User: How does this starting nanobody sit on its target, a membrane fusion protein of a Lewinellaceae Cu(I)/Ag(I) efflux system?

Target: MNIFKSFFLLVFLGFFATACNSQSAHSKAGHEAESAHHHGEAAGAATNSVFQAQLSNVTREYLRMKDALVRSDAGASKTAAASMQLALSSVDMKLVTGDAHMEWMGYLKQLKSVTETAVAAKSLEDVRQAFSAMSSPLAGAIKRFGGNDTELYLQHCPMAFSNAGGDWLSDIEAIRNPYFGDRMLKCGRVMETIE

Nanobody: QVQLVESGGGLVQAGGSLRLSCAASGIDSTFFTMAWYRQDPGKQRALVARIETFDWIFYDDSVKGRFTISRDNAKNTVHLQMNSLKPEDTAVYYCNAFLLPKLKYYWGQGTQVTVSS

Computed backbone of the complex, before any changes:
Amino acid sequence: MNIFKSFFLLVFLGFFATACNSQSAHSKAGHEAESAHHHGEAAGAATNSVFQAQLSNVTREYLRMKDALVRSDAGASKTAAASMQLALSSVDMKLVTGDAHMEWMGYLKQLKSVTETAVAAKSLEDVRQAFSAMSSPLAGAIKRFGGNDTELYLQHCPMAFSNAGGDWLSDIEAIRNPYFGDRMLKCGRVMETIE
Amino acid sequence: QVQLVESGGGLVQAGGSLRLSCAASGIDSTFFTMAWYRQDPGKQRALVARIETFDWIFYDDSVKGRFTISRDNAKNTVHLQMNSLKPEDTAVYYCNAFLLPKLKYYWGQGTQVTVSS
């Protein structure tokens, strides 16, 4: 007898009424990260194209996780997380040097930790939390080094995780929320475009 | 036992300043996210400001330009510098932190901020 599932539906319906449609208050979540994508590539030596291709493989697996979570498919999302873990291990850090190498090591440490957490997660909610935590270090790495095949959109839903908010990167501008799936598919807005 | 303890609340006149601090104990790891929430009577807690490990910062529109969040990762502390305070800023302020390996949010007990006109 699972009484909590009935309470789950009632509680979440209450929160949907105050909805992600409402507030400019959370429209600034990506603002503090700045739209530096036009200026970030001016620094230092050009990033090695092999390194960028390797980072692109990591990004593709992240996007596969996103799509699985939009469908509320924890199994598929963990499979993509395991592939992302492998892709991360295949990024050759010798292809970046000096300050770039140290910056990559910082992003890599965070991305390895969040990806390992996602692979080990035992519930859809835990995978979604780990996925949310991937978003800022991945966006930082992409802005610094490149590694996106197409434009990416940093998106934000203020209601995710009991109103703590949740961020994600998407290869499509339309909002398809990975933290709610069909329950609130359109909760969110684009905070930043990474070209 | 992870504990978050807020300090720095109190009574202040409108236009004044307060600095909230939150210290963690019972943990050796760096929190991924640290934040300040506020709660008005009869309402749910609302995010005021959030800071992540790469200094990605979010502010609620009502406090932007007046409040500044900062963190010290080595000490697992987060601060909220609150300037140009208004009576509308009167609330209980809560420290919040997210610990990535455990996928857990932790809450402080809250500190009262009262801004008199």
């Amino acid at each position: 007898m699972n009484i909590f599932k009935s309470f789950f539906l009632l509680v979440f319906l209450g929160f949907f009424a105050t909805a992600c449609n409402s507030q400019s208050a959370h429209s600034k979540a990506g603002h503090e990260a700045e739209s530096a994508h036009h200026h970030g590539e001016a620094a230092g030596a050009a990033t090695n194209s092999v390194f960028q291709a390797q980072l692109s493989n990591v990004t593709r697996e992240y996007l596969r996780m996103k799509d699985a979570l939009v469908r509320s498919d924890a199994g598929a999302s963990k499979t993509a997380a395991a592939s992302m873990q492998l892709a991360l291990s295949s990024v050759d850090m010798k292809l970046v040097t000096g300050d770039a190498h140290m910056e990559w090591m910082g992003y890599l440490k965070q991305l390895k930790s969040v990806t390992e957490t996602a692979v080990a997660a035992k519930s859809l909610e835990d995978v979604r939390q780990a996925f949310s935590a991937m978003s800022s270090p991945l966006a930082g790495a992409i802005k610094r080094f490149g590694g996106n095949d197409t434009e990416l959109y940093l998106q934000h839903c203020p209601m995710a995780f009991s109103n703590a908010g949740g961020d994600w990167l998407s290869d499509i501008e339309a909002i398809r929320n990975p933290y709610f799936g069909d329950r609130m598919l359109k909760c969110g807005r684009v905070m930043e475009t990474i070209e | 036992q992870v504990q978050l303890v807020e300090s720095g609340g109190g009574l202040v006149q409108a236009g004044g300043s307060l600095r909230l601090s939150c210290a963690a104990s019972g943990i050796d790891s760096t929190f991924f996210t640290m934040a300040w929430y506020r709660q008005d009577p009869g309402k749910q807690r609302a995010l005021v400001a959030r800071i992540e490990t790469f200094d990605w910062i979010f502010y609620d529109d009502s406090v932007k330009g007046r409040f500044t969040i900062s963190r010290d990762n080595a000490k697992n502390t987060v601060h909220l510098q609150m300037n140009s305070l208004k009576p509308e800023d009167t609330a209980v302020y809560y420290c919040n932190a997210f610990l990535l390996p455990k996928l857990k949010y932790y809450w402080g007990q809250g500190t009262q901020v009262t801004v008199s006109s």

Reply: All structures and binding changes here are a computational model's predictions, not observations. Numbering is sequential along each chain, without an antibody scheme.

The nanobody lies mainly against helices. In CDR1, F32 rests on target Q110 and A133. In CDR2, F54 and W56 add aromatic packing, E52 hydrogen-bonds to target S136, and R50 forms a salt bridge with target D167. CDR3 contributes F98, L100, L103 and Y105. This design is the first baseline.

User: What does Y to H at position 59, in CDR2, do?

Reply: It ranks lower. The tyrosine has no stable target contact, and the histidine variant cannot be placed with confidence, so contacts offer no explanation.

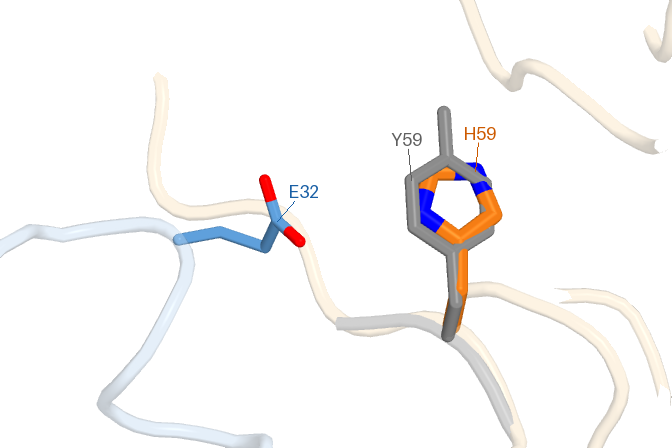
Y to H at position 59 is overlaid on the baseline pose near target E32, with the old side chain gray, the new one orange and target residues blue. Dashes in these pictures mark polar contacts in a single prediction; the description keeps to bonds found in a majority of the models.

User: And its neighbor, F to N at position 58?

Reply: The predicted effect is negative. A small polar amide replaces a ring with no lasting hold on the target, and the pose becomes uncertain for no evident reason.

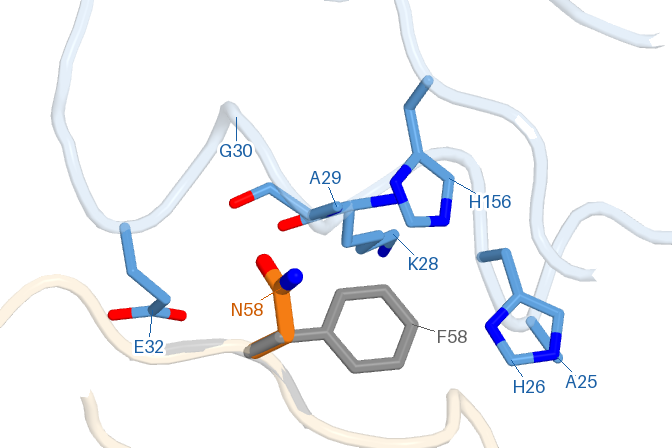
F to N at position 58 is overlaid on the baseline pose near target H26, E32 and H156.

User: What about T to Y at position 53, W to N at 56, L to H at 100 and L to N at 103 together?

Reply: This is expected to reduce affinity greatly, and no reliable pose emerges. T53 only grazes target Q110, but W56 covers target S136, A139 and L154, L100 meets target S113 and V114, and L103 lies on target T117, D126, Q129 and A130. Making these hydrophobic side chains polar probably costs packing, though no single change can be blamed.

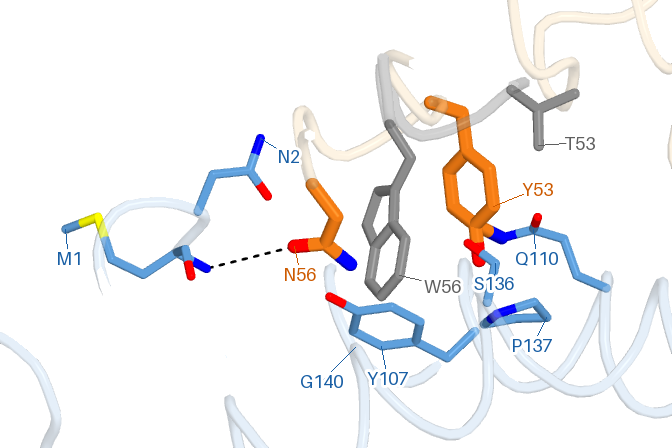
W to N at position 56 and T to Y at 53 appear with target Y107, Q110 and S136.

User: And L to Y at position 103 alone?

Reply: It ranks far lower, with no dependable pose. Leucine's helical patch, around target T117 and A130, may suit a compact branched side chain better than a long, rigid ring.

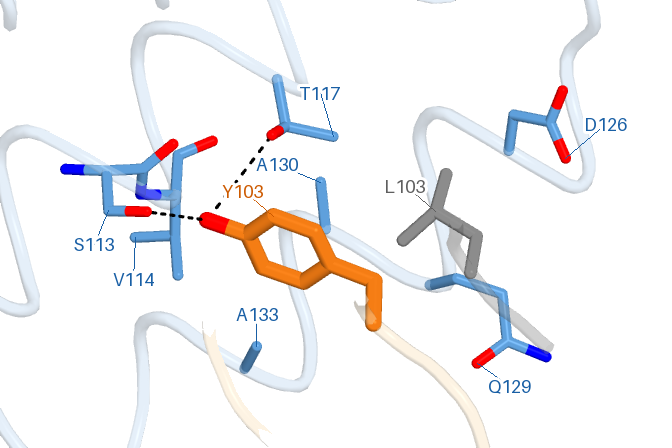
L to Y at position 103 appears with target T117, D126, Q129 and A130.

User: How does P to T at position 101 fare?

Reply: It is predicted to be strongly deleterious, leaving the placement unresolved. Proline makes no consistent target contact, but its restricted backbone may shape CDR3 for L100 and L103.

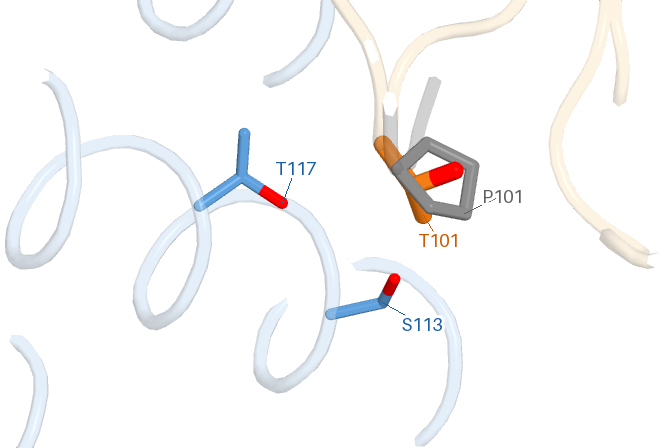
P to T at position 101 is overlaid on the baseline pose near target S113 and T117.

User: What about Y to L at position 59?

Reply: It is inferior by the score. As with histidine, the pose is uncertain, and there is no lost tyrosine contact to account for it.

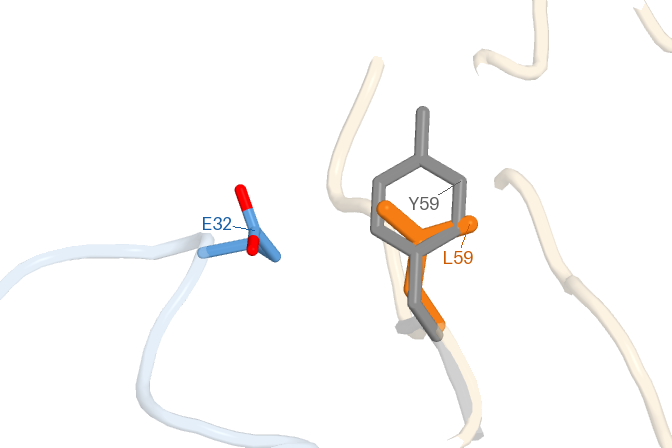
Y to L at position 59 is overlaid on the baseline pose near target E32.

User: And F to Q at position 58?

Reply: It ranks lower. The longer amide, like asparagine, yields no trustworthy pose, and contacts do not say why. The starting design remains the baseline.

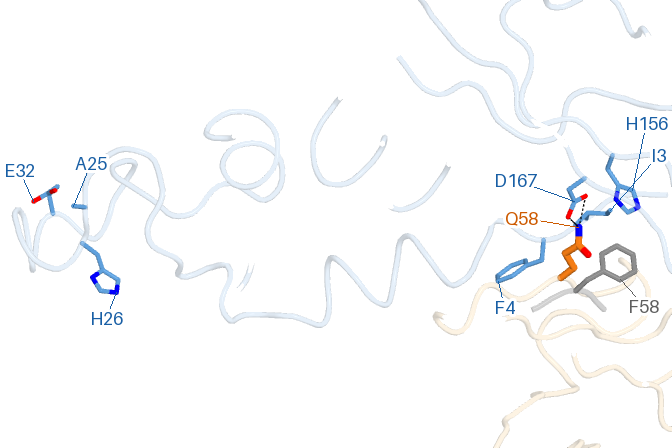
F to Q at position 58 appears with target H26, H156 and D167.

User: What happens with T to S at position 33, D to L at 55, F to N at 58 and Y to H at 105?

Reply: This is expected to enhance affinity greatly and becomes the baseline. The pose shifts. L55 packs against target L9, where aspartate had no stable partner, and N58 brushes target D167. H105 keeps tyrosine's contact with target A164, while position 33 stays unengaged. Trading a charge for hydrophobic contact may help, but no change is isolated, and N58 alone ranks lower on the starting design.

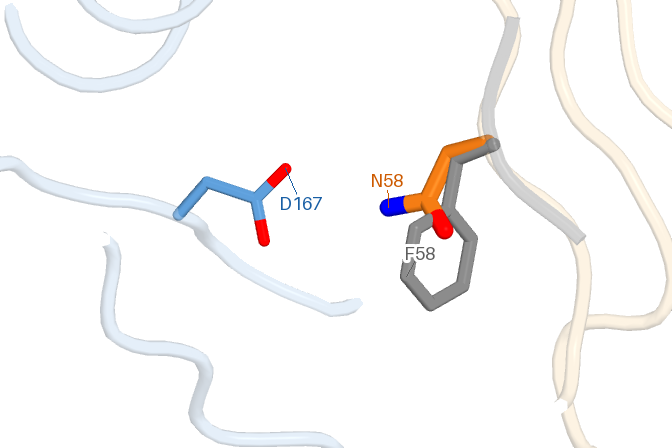
F to N at position 58 appears near target D167, with the old binder overlaid on the new pose.

User: From there, what does R to F at position 50 do?

Reply: The predicted effect is strongly negative, and the pose is unresolved. In this baseline, arginine only skims target A164 and D167. Its positive charge may still suit that acidic neighborhood better than a nonpolar ring.

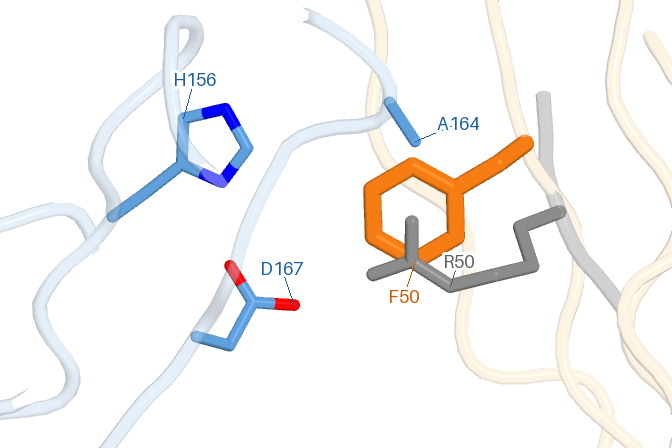
R to F at position 50 appears with target H156, A164 and D167.

User: How about Y to H at position 59 on this baseline?

Reply: It ranks higher and is carried forward. Where tyrosine was unengaged, histidine packs on target H156, D167 and M191 and hydrogen-bonds to D167. The nanobody shifts, losing F54's contact with target Q110 and W56's with target S136. Since this change ranks lower on the starting design, the intervening changes presumably bring these strand residues within reach.

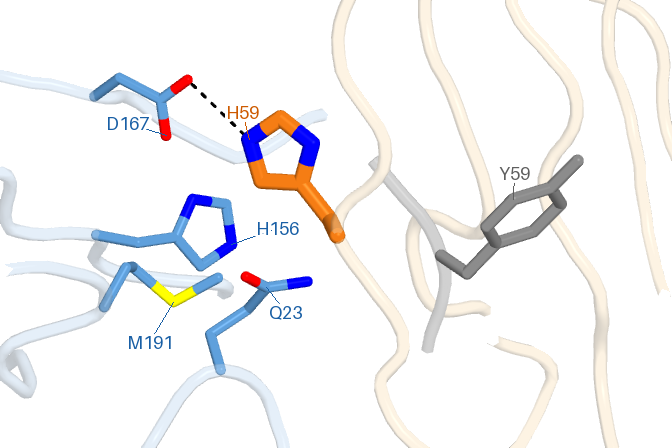
Y to H at position 59 appears with target H156, D167 and M191.

User: And F to L at position 32?

Reply: It is expected to reduce affinity sharply. Phenylalanine spans target Q110, V114 and A133, whereas leucine holds no steady contact, probably lacking the reach. As the pose moves, E52 gains packing on target S136, but L103 loses target D126.

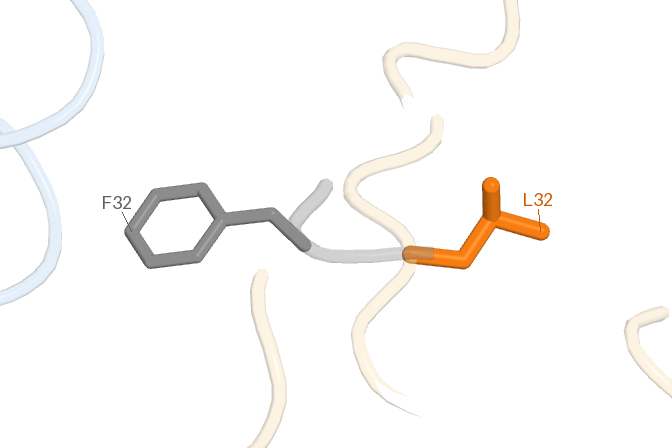
F to L at position 32 is shown with the old binder overlaid on the new pose.

User: What about S to M at position 33, L to G at 55, N to Y at 58 and H to Y at 105?

Reply: The variant is far inferior by the score and cannot be placed reliably. S33 and N58 have no firm contacts in the baseline, while H105 meets target A164 and L55 now meets target K5. Glycine removes that side chain and may loosen CDR2, but the causes cannot be separated.

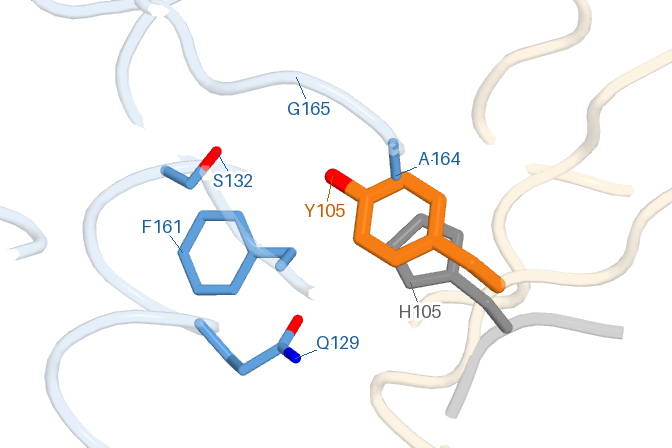
H to Y at position 105 appears with target Q129, F161 and A164.

User: And L to Y at position 55?

Reply: It is predicted to be beneficial and becomes the baseline. Instead of target K5, the side chain packs on target Y107, S136 and G140. A broad ring plausibly suits the flat helical surface that glycine exposes. With the shifted pose, T53 hydrogen-bonds to target Q110, E52 meets target P137, and I57 meets target L154.

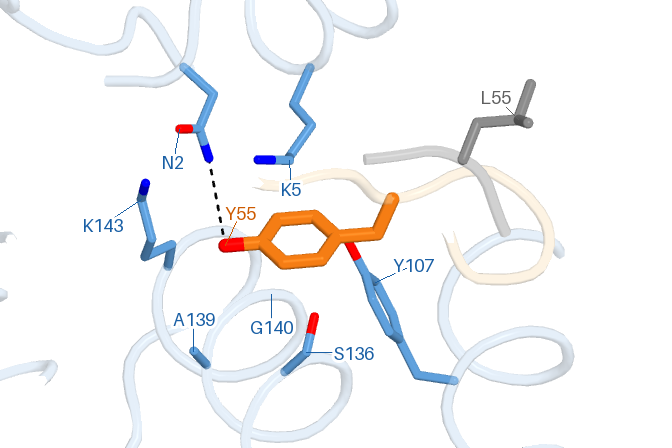
L to Y at position 55 appears with target K5, Y107, S136 and G140.

User: What does L to F at position 103 do?

Reply: It ranks far lower. The ring keeps leucine's partners, but the pose moves, separating F98 from target A133 and L100 from target S113. This comes with new packing by Y55 and I57 and a salt bridge from D61 to target R189. As with tyrosine, aromatic bulk probably disturbs the fit of CDR3.

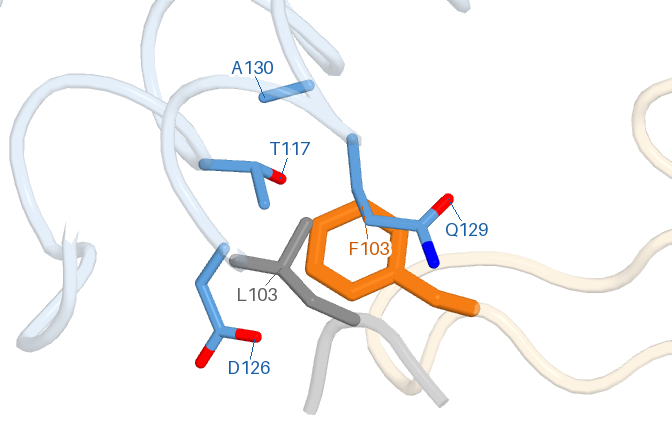
L to F at position 103 appears with target T117, D126, Q129 and A130.

User: And H to N at position 59?

Reply: The predicted effect is strongly negative. Asparagine keeps the hydrogen bond to target D167 and the backbone bond to target R189, and adds one to target H156, but loses histidine's packing on target H156, D167 and M191. In the altered pose, R50 pairs with target D167 and F98 leaves target A133. Hydrogen bonds apparently cannot replace the ring's packing.

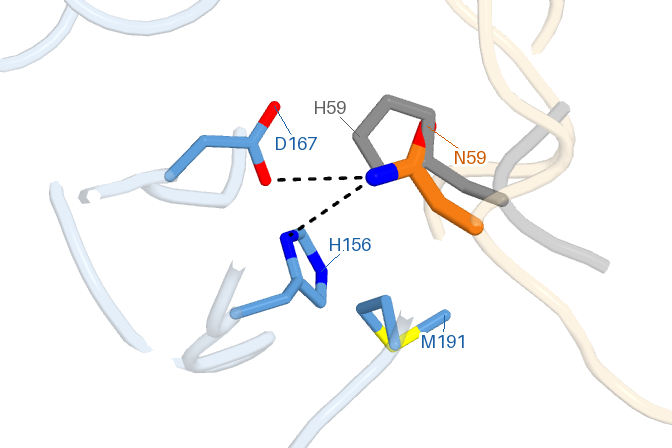
H to N at position 59 appears with target H156, D167 and M191.

User: How does F to M at position 98 fare?

Reply: It is predicted to be highly deleterious. Phenylalanine rests on target A133, which flexible methionine merely grazes, suggesting that a rigid ring covers it better. The pose shifts: Q44 gains a hydrogen bond to target N163, but Y55, I57 and L103 lose target Y107, S136 and D126, respectively.

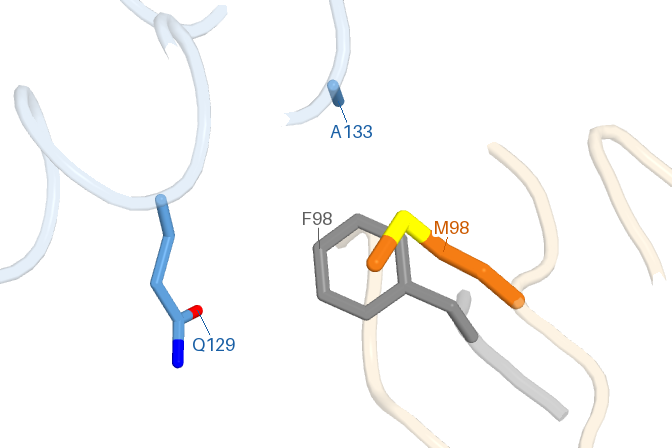
F to M at position 98 appears with target Q129 and A133.

User: What about I to N at position 57, F to I at 98, P to S at 101 and L to M at 103?

Reply: It ranks far lower, without a credible pose. The changes disturb I57's packing on target S136 and L154, F98's on target A133, and L103's helical patch, and remove a proline that just reaches target T117. Lost packing and a looser CDR3 could both contribute.

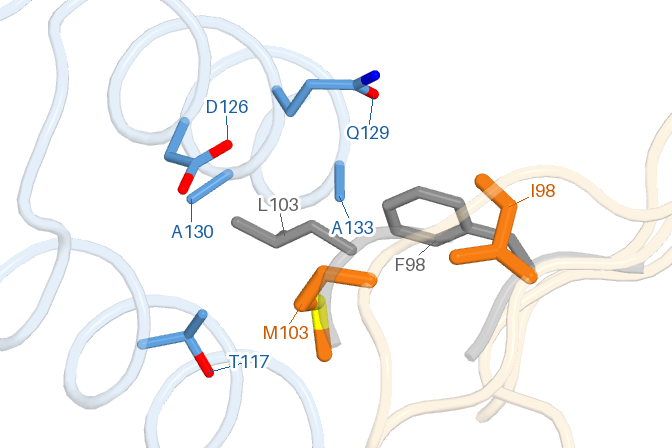
L to M at position 103 and F to I at 98 are overlaid on the baseline pose near target T117, A130 and A133.

User: Which design ranks best, and what does this target want?

Reply: The best carries S33, Y55, N58, H59 and H105. It ranks far above the start, with a confidently predicted interface.

Best design: QVQLVESGGGLVQAGGSLRLSCAASGIDSTFFSMAWYRQDPGKQRALVARIETFYWINHDDSVKGRFTISRDNAKNTVHLQMNSLKPEDTAVYYCNAFLLPKLKHYWGQGTQVTVSS

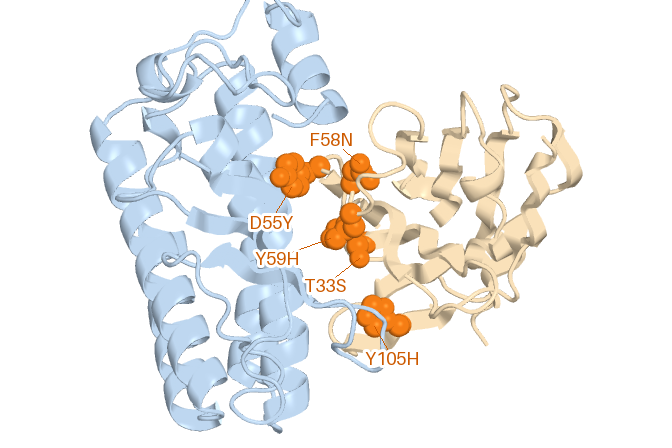
The whole complex shows the target pale blue, the binder pale orange and side chains differing from the start as orange spheres.

The predictions favor hydrophobic coverage of the target helices: phenylalanines at binder positions 32 and 98 over target A133, leucine at 103 by target T117 and A130, and tyrosine at 55 against target Y107 and G140. Binder F54, I57 and L100 extend this packing, while E52 and T53 supply hydrogen bonds. On the target strands, histidine at binder position 59 is favored for both packing and bonding to target D167, though only alongside the accompanying changes.

They favor keeping binder R50 and P101, and avoiding aromatic rings at 103, nonaromatic replacements at 32 and 98, and wholesale polar substitution of the hydrophobic contacts.